An isoleucine out on a loop, a greasy side chain in an accessible spot, is the landmark of our site. It belongs to the target, a PRC-barrel domain-containing protein from Bacillota.

The target sequence, possibly one domain of the full protein: MVKTSDLKEKEVINIRDGSRLGLIYDIEIDLNRGVVEAVYIPGSSRLLSFFGRNDEYVIRWEDIIKIGKDVILVDYDTNSNRSRKNIDLEE

The starting binder, a nanobody of 123 residues: QLQLQESGPGLVKPSETLSLTCTVSGGSVSDGFTLWGWIRQPPGKGLEWIGHIFEGGYTIYNPSLENRVTISVDTSKNQFSLKLSSVTAADTAVYYCAREEIDDDTGEVSDYRGQGTLVTVSS

Here is the predicted structure of the unmutated complex.
Amino acid sequence: MVKTSDLKEKEVINIRDGSRLGLIYDIEIDLNRGVVEAVYIPGSSRLLSFFGRNDEYVIRWEDIIKIGKDVILVDYDTNSNRSRKNIDLEE
Amino acid sequence: QLQLQESGPGLVKPSETLSLTCTVSGGSVSDGFTLWGWIRQPPGKGLEWIGHIFEGGYTIYNPSLENRVTISVDTSKNQFSLKLSSVTAADTAVYYCAREEIDDDTGEVSDYRGQGTLVTVSS
């Protein structure tokens, strides 16, 4: 049994390239079927340079490969849904 | 303690299938949070990732090779394998089997690879 608060504490690792995607901040549930459809991860970091992320990662539940103690392993194609965000410091 | 040993023919004819096996000792191919995979280094070039298999079934392949690559596990022999079909001279390389382990507590990735075996594609 896993609570949503427990999922949000786990680091999401993309096994396709080994990158850290971050932490889940939201979960999409299909109320008619009673299942989780997807999890949502913000794509940006406070420490990002000029070319930070603009949008979120959306990971479908079937693309979650394994849920561990402190990590979640996913298979995500990072080229499919990303836009560039200009976070460059103006000051 | 962990050992990865590549085996297979060192010479393969063009258009045939390159087939390699990695024997794992000091660990199990069924270990959780571990990817078993293959990388290669063509002469005079850098390392090129071929693909991984996770927990005995989930495969992830380099998109440039995915049409020709199959990675599989034989848990009874504690081995995993590479098949690369329709080879050409461009597939001549040193082939390494590898383990990538993801720490379930920290998300840290650690790598271990075998000694490598040269496979030459030649008439």

Numbering runs sequentially along each chain and follows no antibody scheme. Every structure and change in binding here is a computational prediction, and none has been observed. Each step makes one swap in the best design so far and is judged against that design.

We begin with E55Y, an aromatic ring in place of an acid in the binder's CDR2. The starting design has no reliable placement on the target, so we cannot say what E55 touches. The sequence containing E55Y is predicted to bind more loosely. It cannot be placed either, so no contacts explain the result.

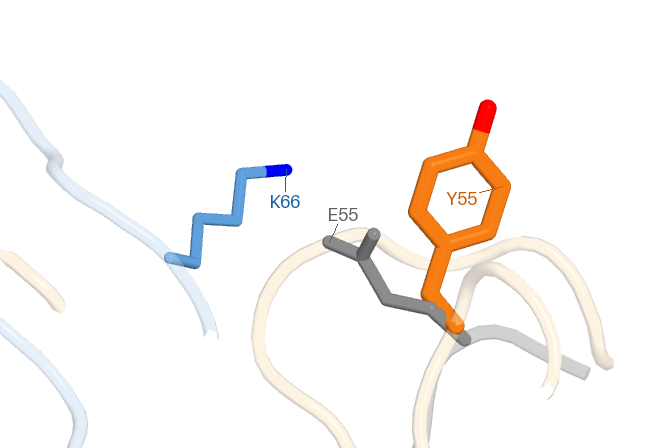
E55Y near target K66, with the old side chain in gray, the new one in orange and the target in blue. The close-ups each come from a single predicted structure, whose polar contacts are dashed; the text follows the consensus of the predictions, so the two can differ.

D104N turns a CDR3 acid, its contacts likewise unknown, into a neutral amide. This variant is modelled to engage the target less strongly than the start does. Its position remains uncertain, and we keep the aspartate.

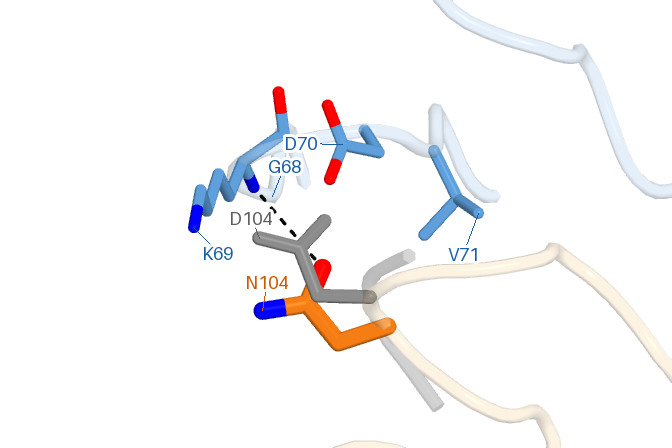
D104N beside target G68, K69, D70 and V71.

T106Q puts a longer polar side chain in CDR3, again with no known partner for the old one. Carrying T106Q, the binder is impaired in predicted binding. There is still no dependable structure to tell us why.

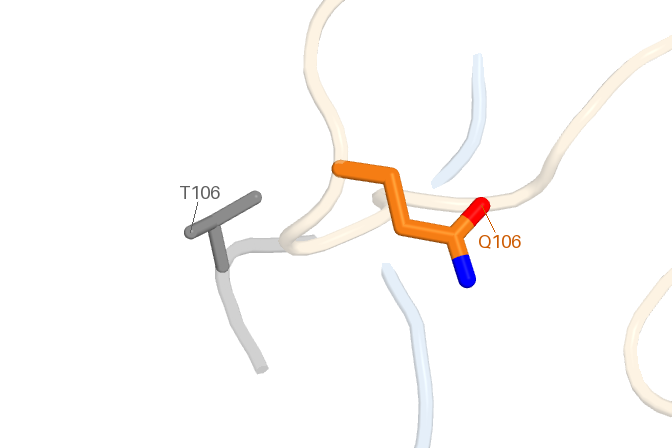
T106Q, with the old binder laid onto the new pose and no target residue near enough to draw.

G107A adds a methyl group to a CDR3 glycine whose contacts are also undefined. What G107A does is boost predicted binding, and we carry it forward. The binder now takes up a credible position, with A107 resting against target E11. The added contact may help, as may a stiffer loop, since alanine allows fewer backbone shapes than glycine.

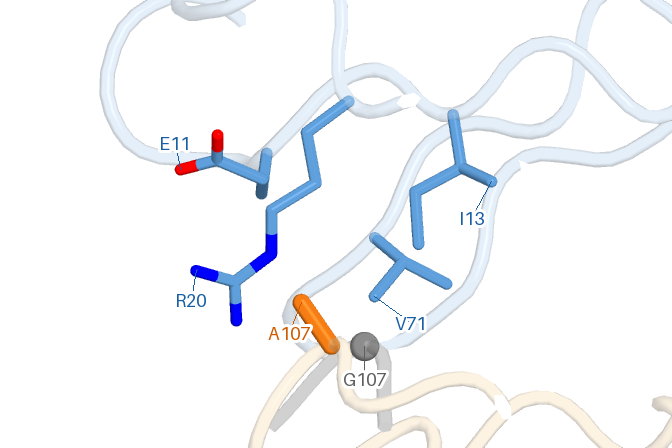
G107A with target E11, I13, R20 and V71.

Now try D104N on this background. Binder D104 lies against target G68, K69 and V71 and hydrogen bonds to the backbone of K69, D70 and V71, while its own backbone bonds to that of D70. Swapped into the best design so far, D104N impairs computed binding. The complex becomes uncertain again. Backbone NH groups in a loop can cradle a carboxylate, and a neutral amide is probably a poor substitute.

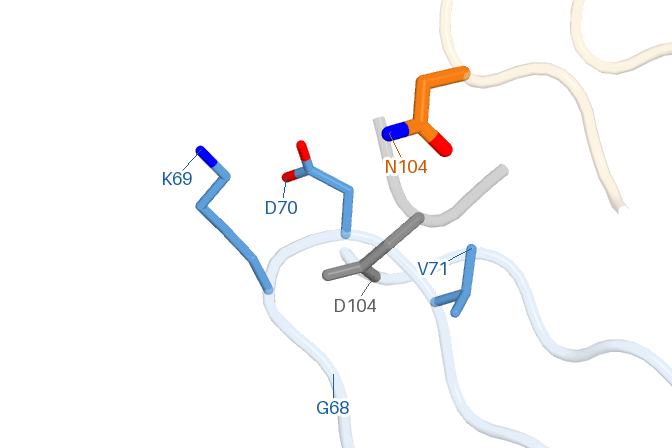
D104N laid onto the earlier design's pose, with target G68, K69, D70 and V71.

D104T offers the same target loop, G68 to V71, a short, branched alcohol in place of the acid. With this swap, the binder is expected to bind less readily. It has no trustworthy placement, but the result suggests that being able to hydrogen bond is not enough here.

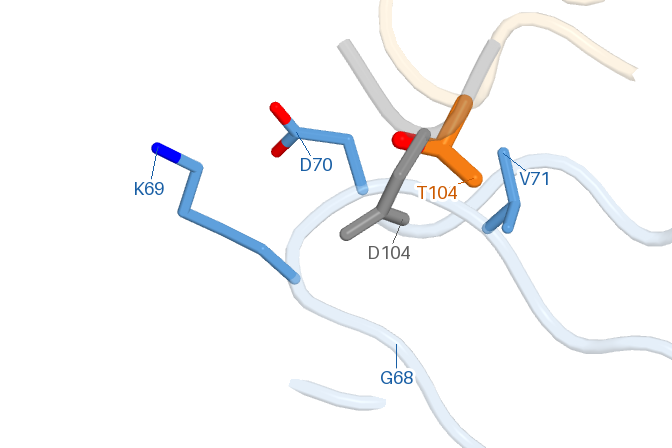
D104T overlaid on the earlier design's pose, beside target G68, K69, D70 and V71.

D104L replaces that backbone-binding aspartate with a hydrocarbon of similar shape. The sequence containing D104L binds more loosely in the model. Its contacts cannot be assigned, though leucine has neither the charge nor the hydrogen bond acceptors that this spot seems to want.

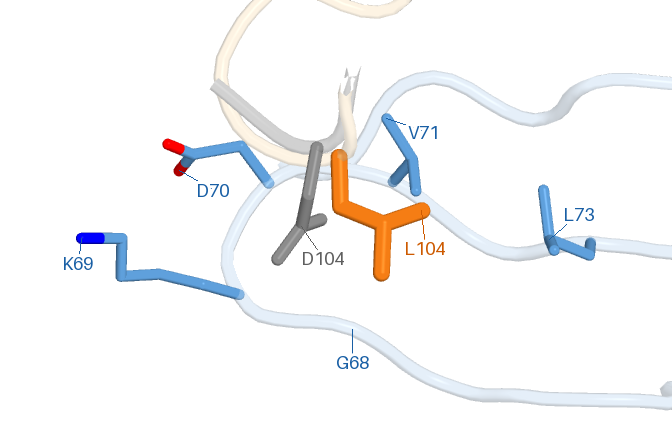
D104L laid onto the earlier design's pose, with target G68, K69, D70, V71 and L73.

E100M exchanges a CDR3 acid for a flexible, nonpolar side chain. Binder E100 only grazes target I15, D17 and G18. The E100M variant is predicted to engage the target far more strongly, and it becomes the best design so far. M100 settles against target G18 and I15, our landmark isoleucine. The likely benefit is twofold: a greasy surface gets a greasy partner, and a negative charge is removed from beside target D17.

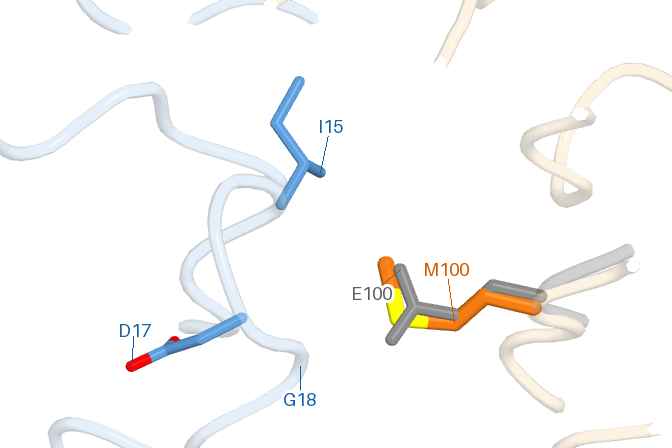
E100M with target I15, D17 and G18.

Y58T shrinks a CDR2 tyrosine that leans on target I15, I65 and D75 and hydrogen bonds to D75. Carrying Y58T, the binder is severely impaired in computed binding. No convincing arrangement of the complex remains. Threonine keeps a hydroxyl, but presumably lacks the reach to cover the isoleucines and meet the aspartate.

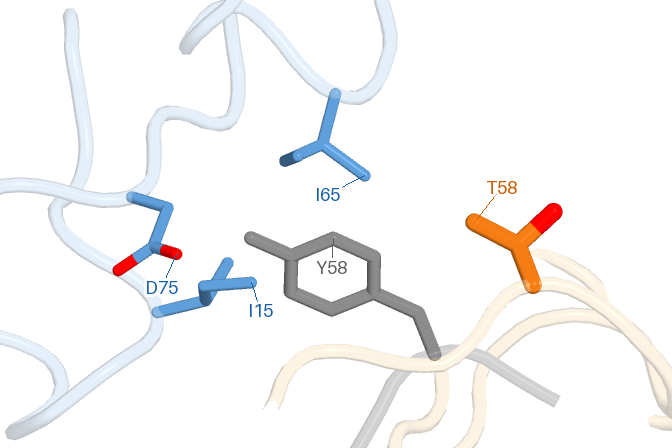
Y58T with target I15, I65 and D75.

D103V makes a CDR3 position hydrophobic where the aspartate just brushes target V71. The predicted effect of D103V is to reduce binding. Valine makes no more of that contact, while binder D104 loses its backbone bond to target D70 and binder D105 loses its salt bridge to target K69. Position 103 may therefore help shape the loop for its neighbors.

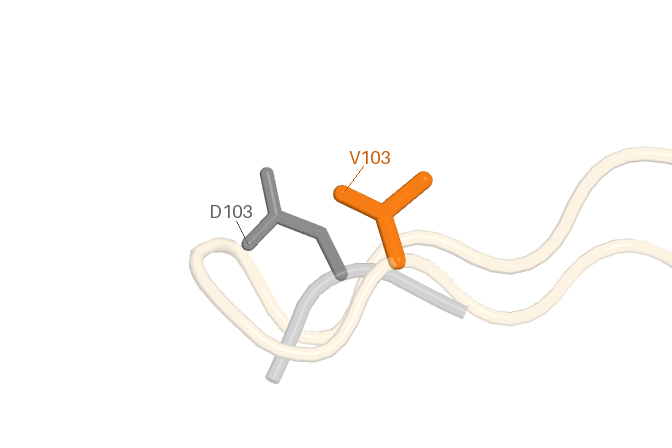
D103V, with no target residue close enough to be drawn.

L35N puts an amide in CDR1, where the leucine sits against target I15. Introduced into the best design so far, it sharply impairs modelled binding. Yet N35 hydrogen bonds to the backbone of target I15, and binder F54, I60 and D104 gain contacts with target I15, D75 and V71, respectively. More contacts need not mean a better interface: losing a nonpolar partner for I15 apparently outweighs them all.

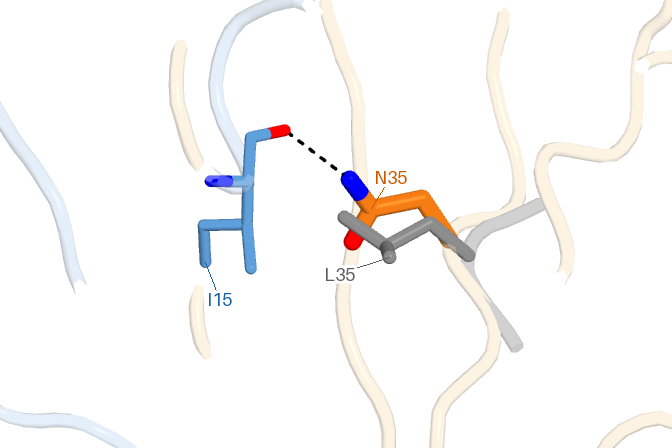
L35N beside target I15.

G32E gives an acidic side chain to a CDR1 glycine whose backbone hydrogen bonds to target K66. With G32E, the binder is predicted to bind more readily, so this swap joins G107A and E100M. E32 forms a salt bridge with K66, and that pairing of charges is the likely source of the gain.

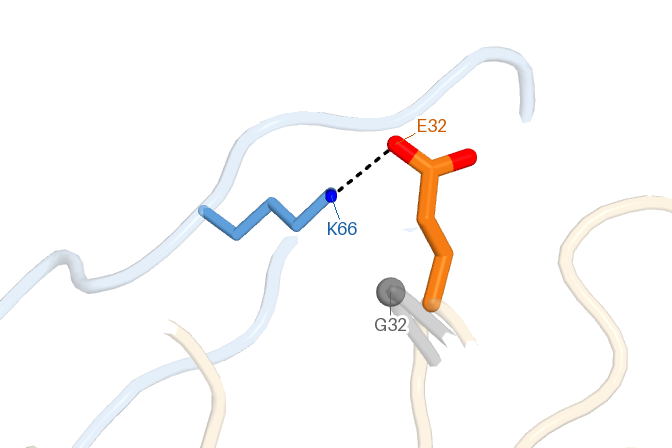
G32E beside target K66.

The next step repeats Y58T with E32 in place. The tyrosine still touches target I15 and I65 and bonds to target D75. The sequence containing Y58T is computed to bind far more loosely. This time we can inspect the contacts, and T58 scarcely reaches I65, which supports the idea that the position needs the ring's size.

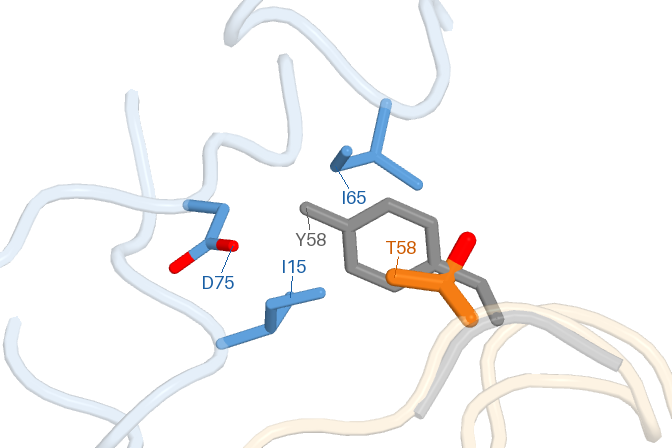
Y58T in the E32 design, with target I15, I65 and D75.

L35K trades the leucine resting on target I15 for a long, positively charged side chain. This variant is expected to engage the target far less strongly than the best design so far. It cannot be placed with confidence. Taken with L35N, it suggests that polar groups, charged or neutral, suit this contact poorly.

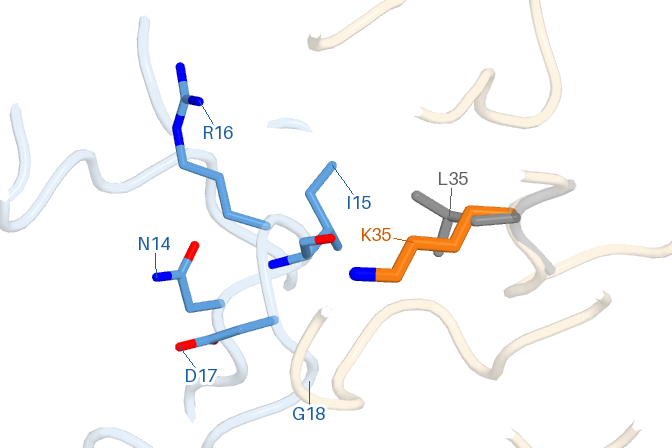
L35K laid onto the earlier design's pose, with target N14, I15, R16, D17 and G18.

D104H brings an imidazole ring to where the aspartate touches target G68 and K69 and bonds to the backbone of K69, D70 and V71. Carrying D104H, the binder is weaker in predicted binding. H104 keeps only the backbone-to-backbone bond with D70, and binder I102 loses touch with target V71. Once more, the missing carboxylate is a plausible cause.

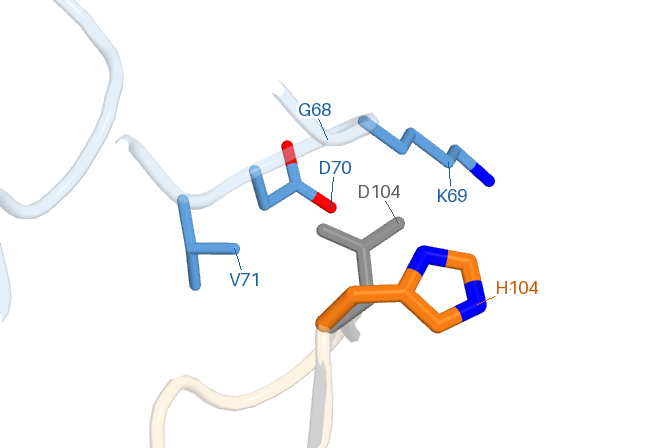
D104H with target G68, K69, D70 and V71.

D105R reverses a charge in CDR3. Binder D105 forms a salt bridge with target K69 but also lies near the negative target D70. What D105R does, in the model, is leave binding about as it was. R105 now faces a like charge in K69, binder I102 and D104 lose contacts with target V71, and binder V109 parts from target I13. Relief from the D70 repulsion may compensate, but the contacts do not fully explain the tie. We keep D105.

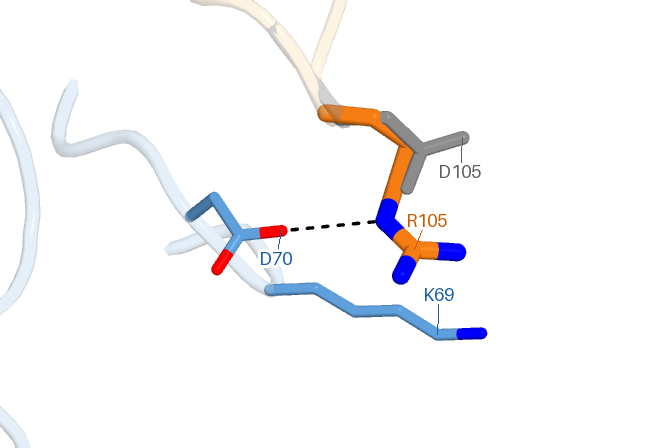
D105R with target K69 and D70.

E55D shortens a CDR2 acid by one carbon. The glutamate lies along target K66 and forms a salt bridge with it. Swapped into the best design so far, E55D impairs predicted binding. D55 holds no lasting contact with the target. Since tyrosine also fares worse here, the position seems to need both charge and reach.

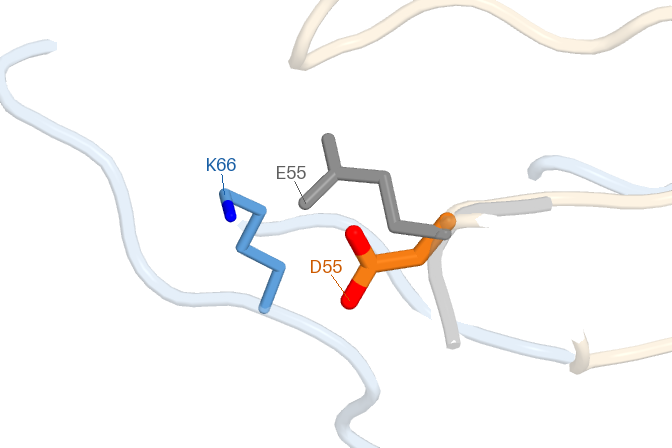
E55D beside target K66.

D31E lengthens a CDR1 acid that has no consistent partner on the target. With this swap, the binder is expected to bind much as before. E31 finds no partner either, probably because the position lies outside the interface, and D31 stays.

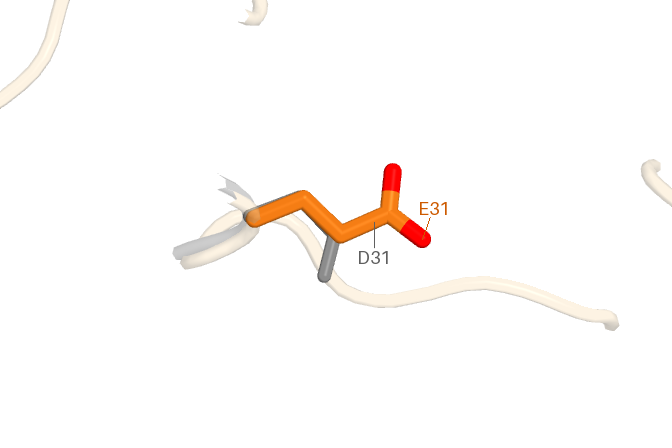
D31E, with no target residue within drawing distance.

D104E lengthens the acid that bonds to the backbone of target K69, D70 and V71. The sequence containing D104E is predicted to bind with roughly unchanged tightness, and it is not adopted. E104 keeps the bond to the K69 backbone and the backbone-to-backbone bond with D70, although binder I102 and V109 lose their respective contacts with target V71 and I13. Of the replacements tried at 104, only this one keeps the negative charge and only this one holds level, so charge appears to matter more than exact fit.

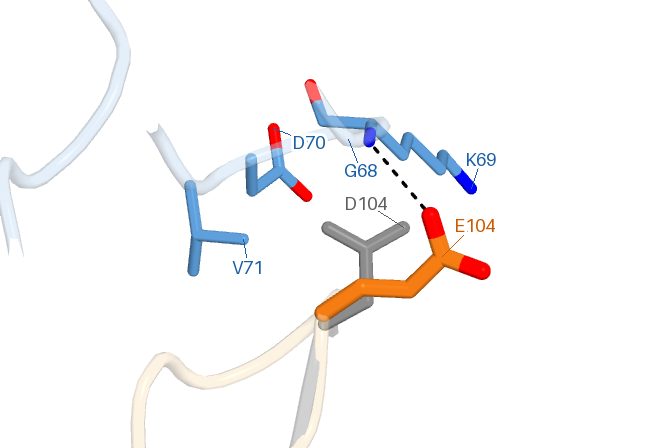
D104E with target G68, K69, D70 and V71.

The best design of the series carries G32E, E100M and G107A. It ranks far above the start in predicted binding, and its interface is modelled with moderate confidence.

Its sequence: QLQLQESGPGLVKPSETLSLTCTVSGGSVSDEFTLWGWIRQPPGKGLEWIGHIFEGGYTIYNPSLENRVTISVDTSKNQFSLKLSSVTAADTAVYYCARMEIDDDTAEVSDYRGQGTLVTVSS

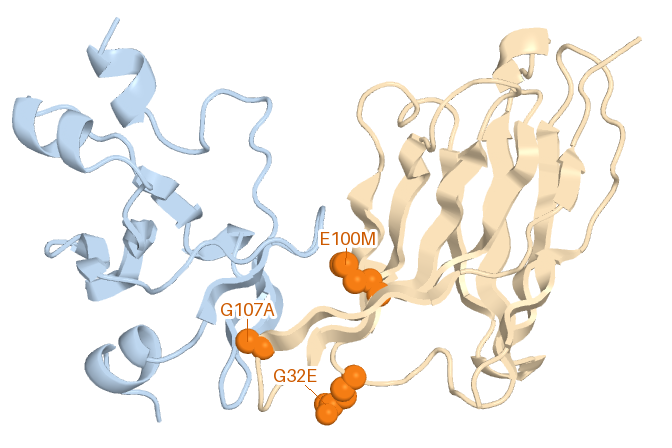
The whole final complex, with the target in pale blue, the binder in pale orange and the side chains that differ from the start as orange spheres.

So what does this target want? Above all, the predictions favor nonpolar cover around target I15: leucine at binder position 35, methionine at 100, and tyrosine at 58, which also reaches target I65 and D75. Binder F33, F54, I60, I102 and V109 extend the packing across target I13, I15, I65, V71 and L73, though no swap tests them.

Around that patch, the predictions favor well-placed acids. Glutamates at binder positions 32 and 55 pair with target K66, and an aspartate or glutamate at 104 meets the backbone of the target loop around K69. Alanine is preferred to glycine at binder position 107, and aspartate to valine at 103, perhaps for the shape of CDR3, while 31 and 105 tolerate the swaps tried. To preserve predicted binding, avoid polar or charged side chains at 35, an acid at 100, a small residue at 58, a shorter acid or a tyrosine at 55, and loss of the negative charge at 104.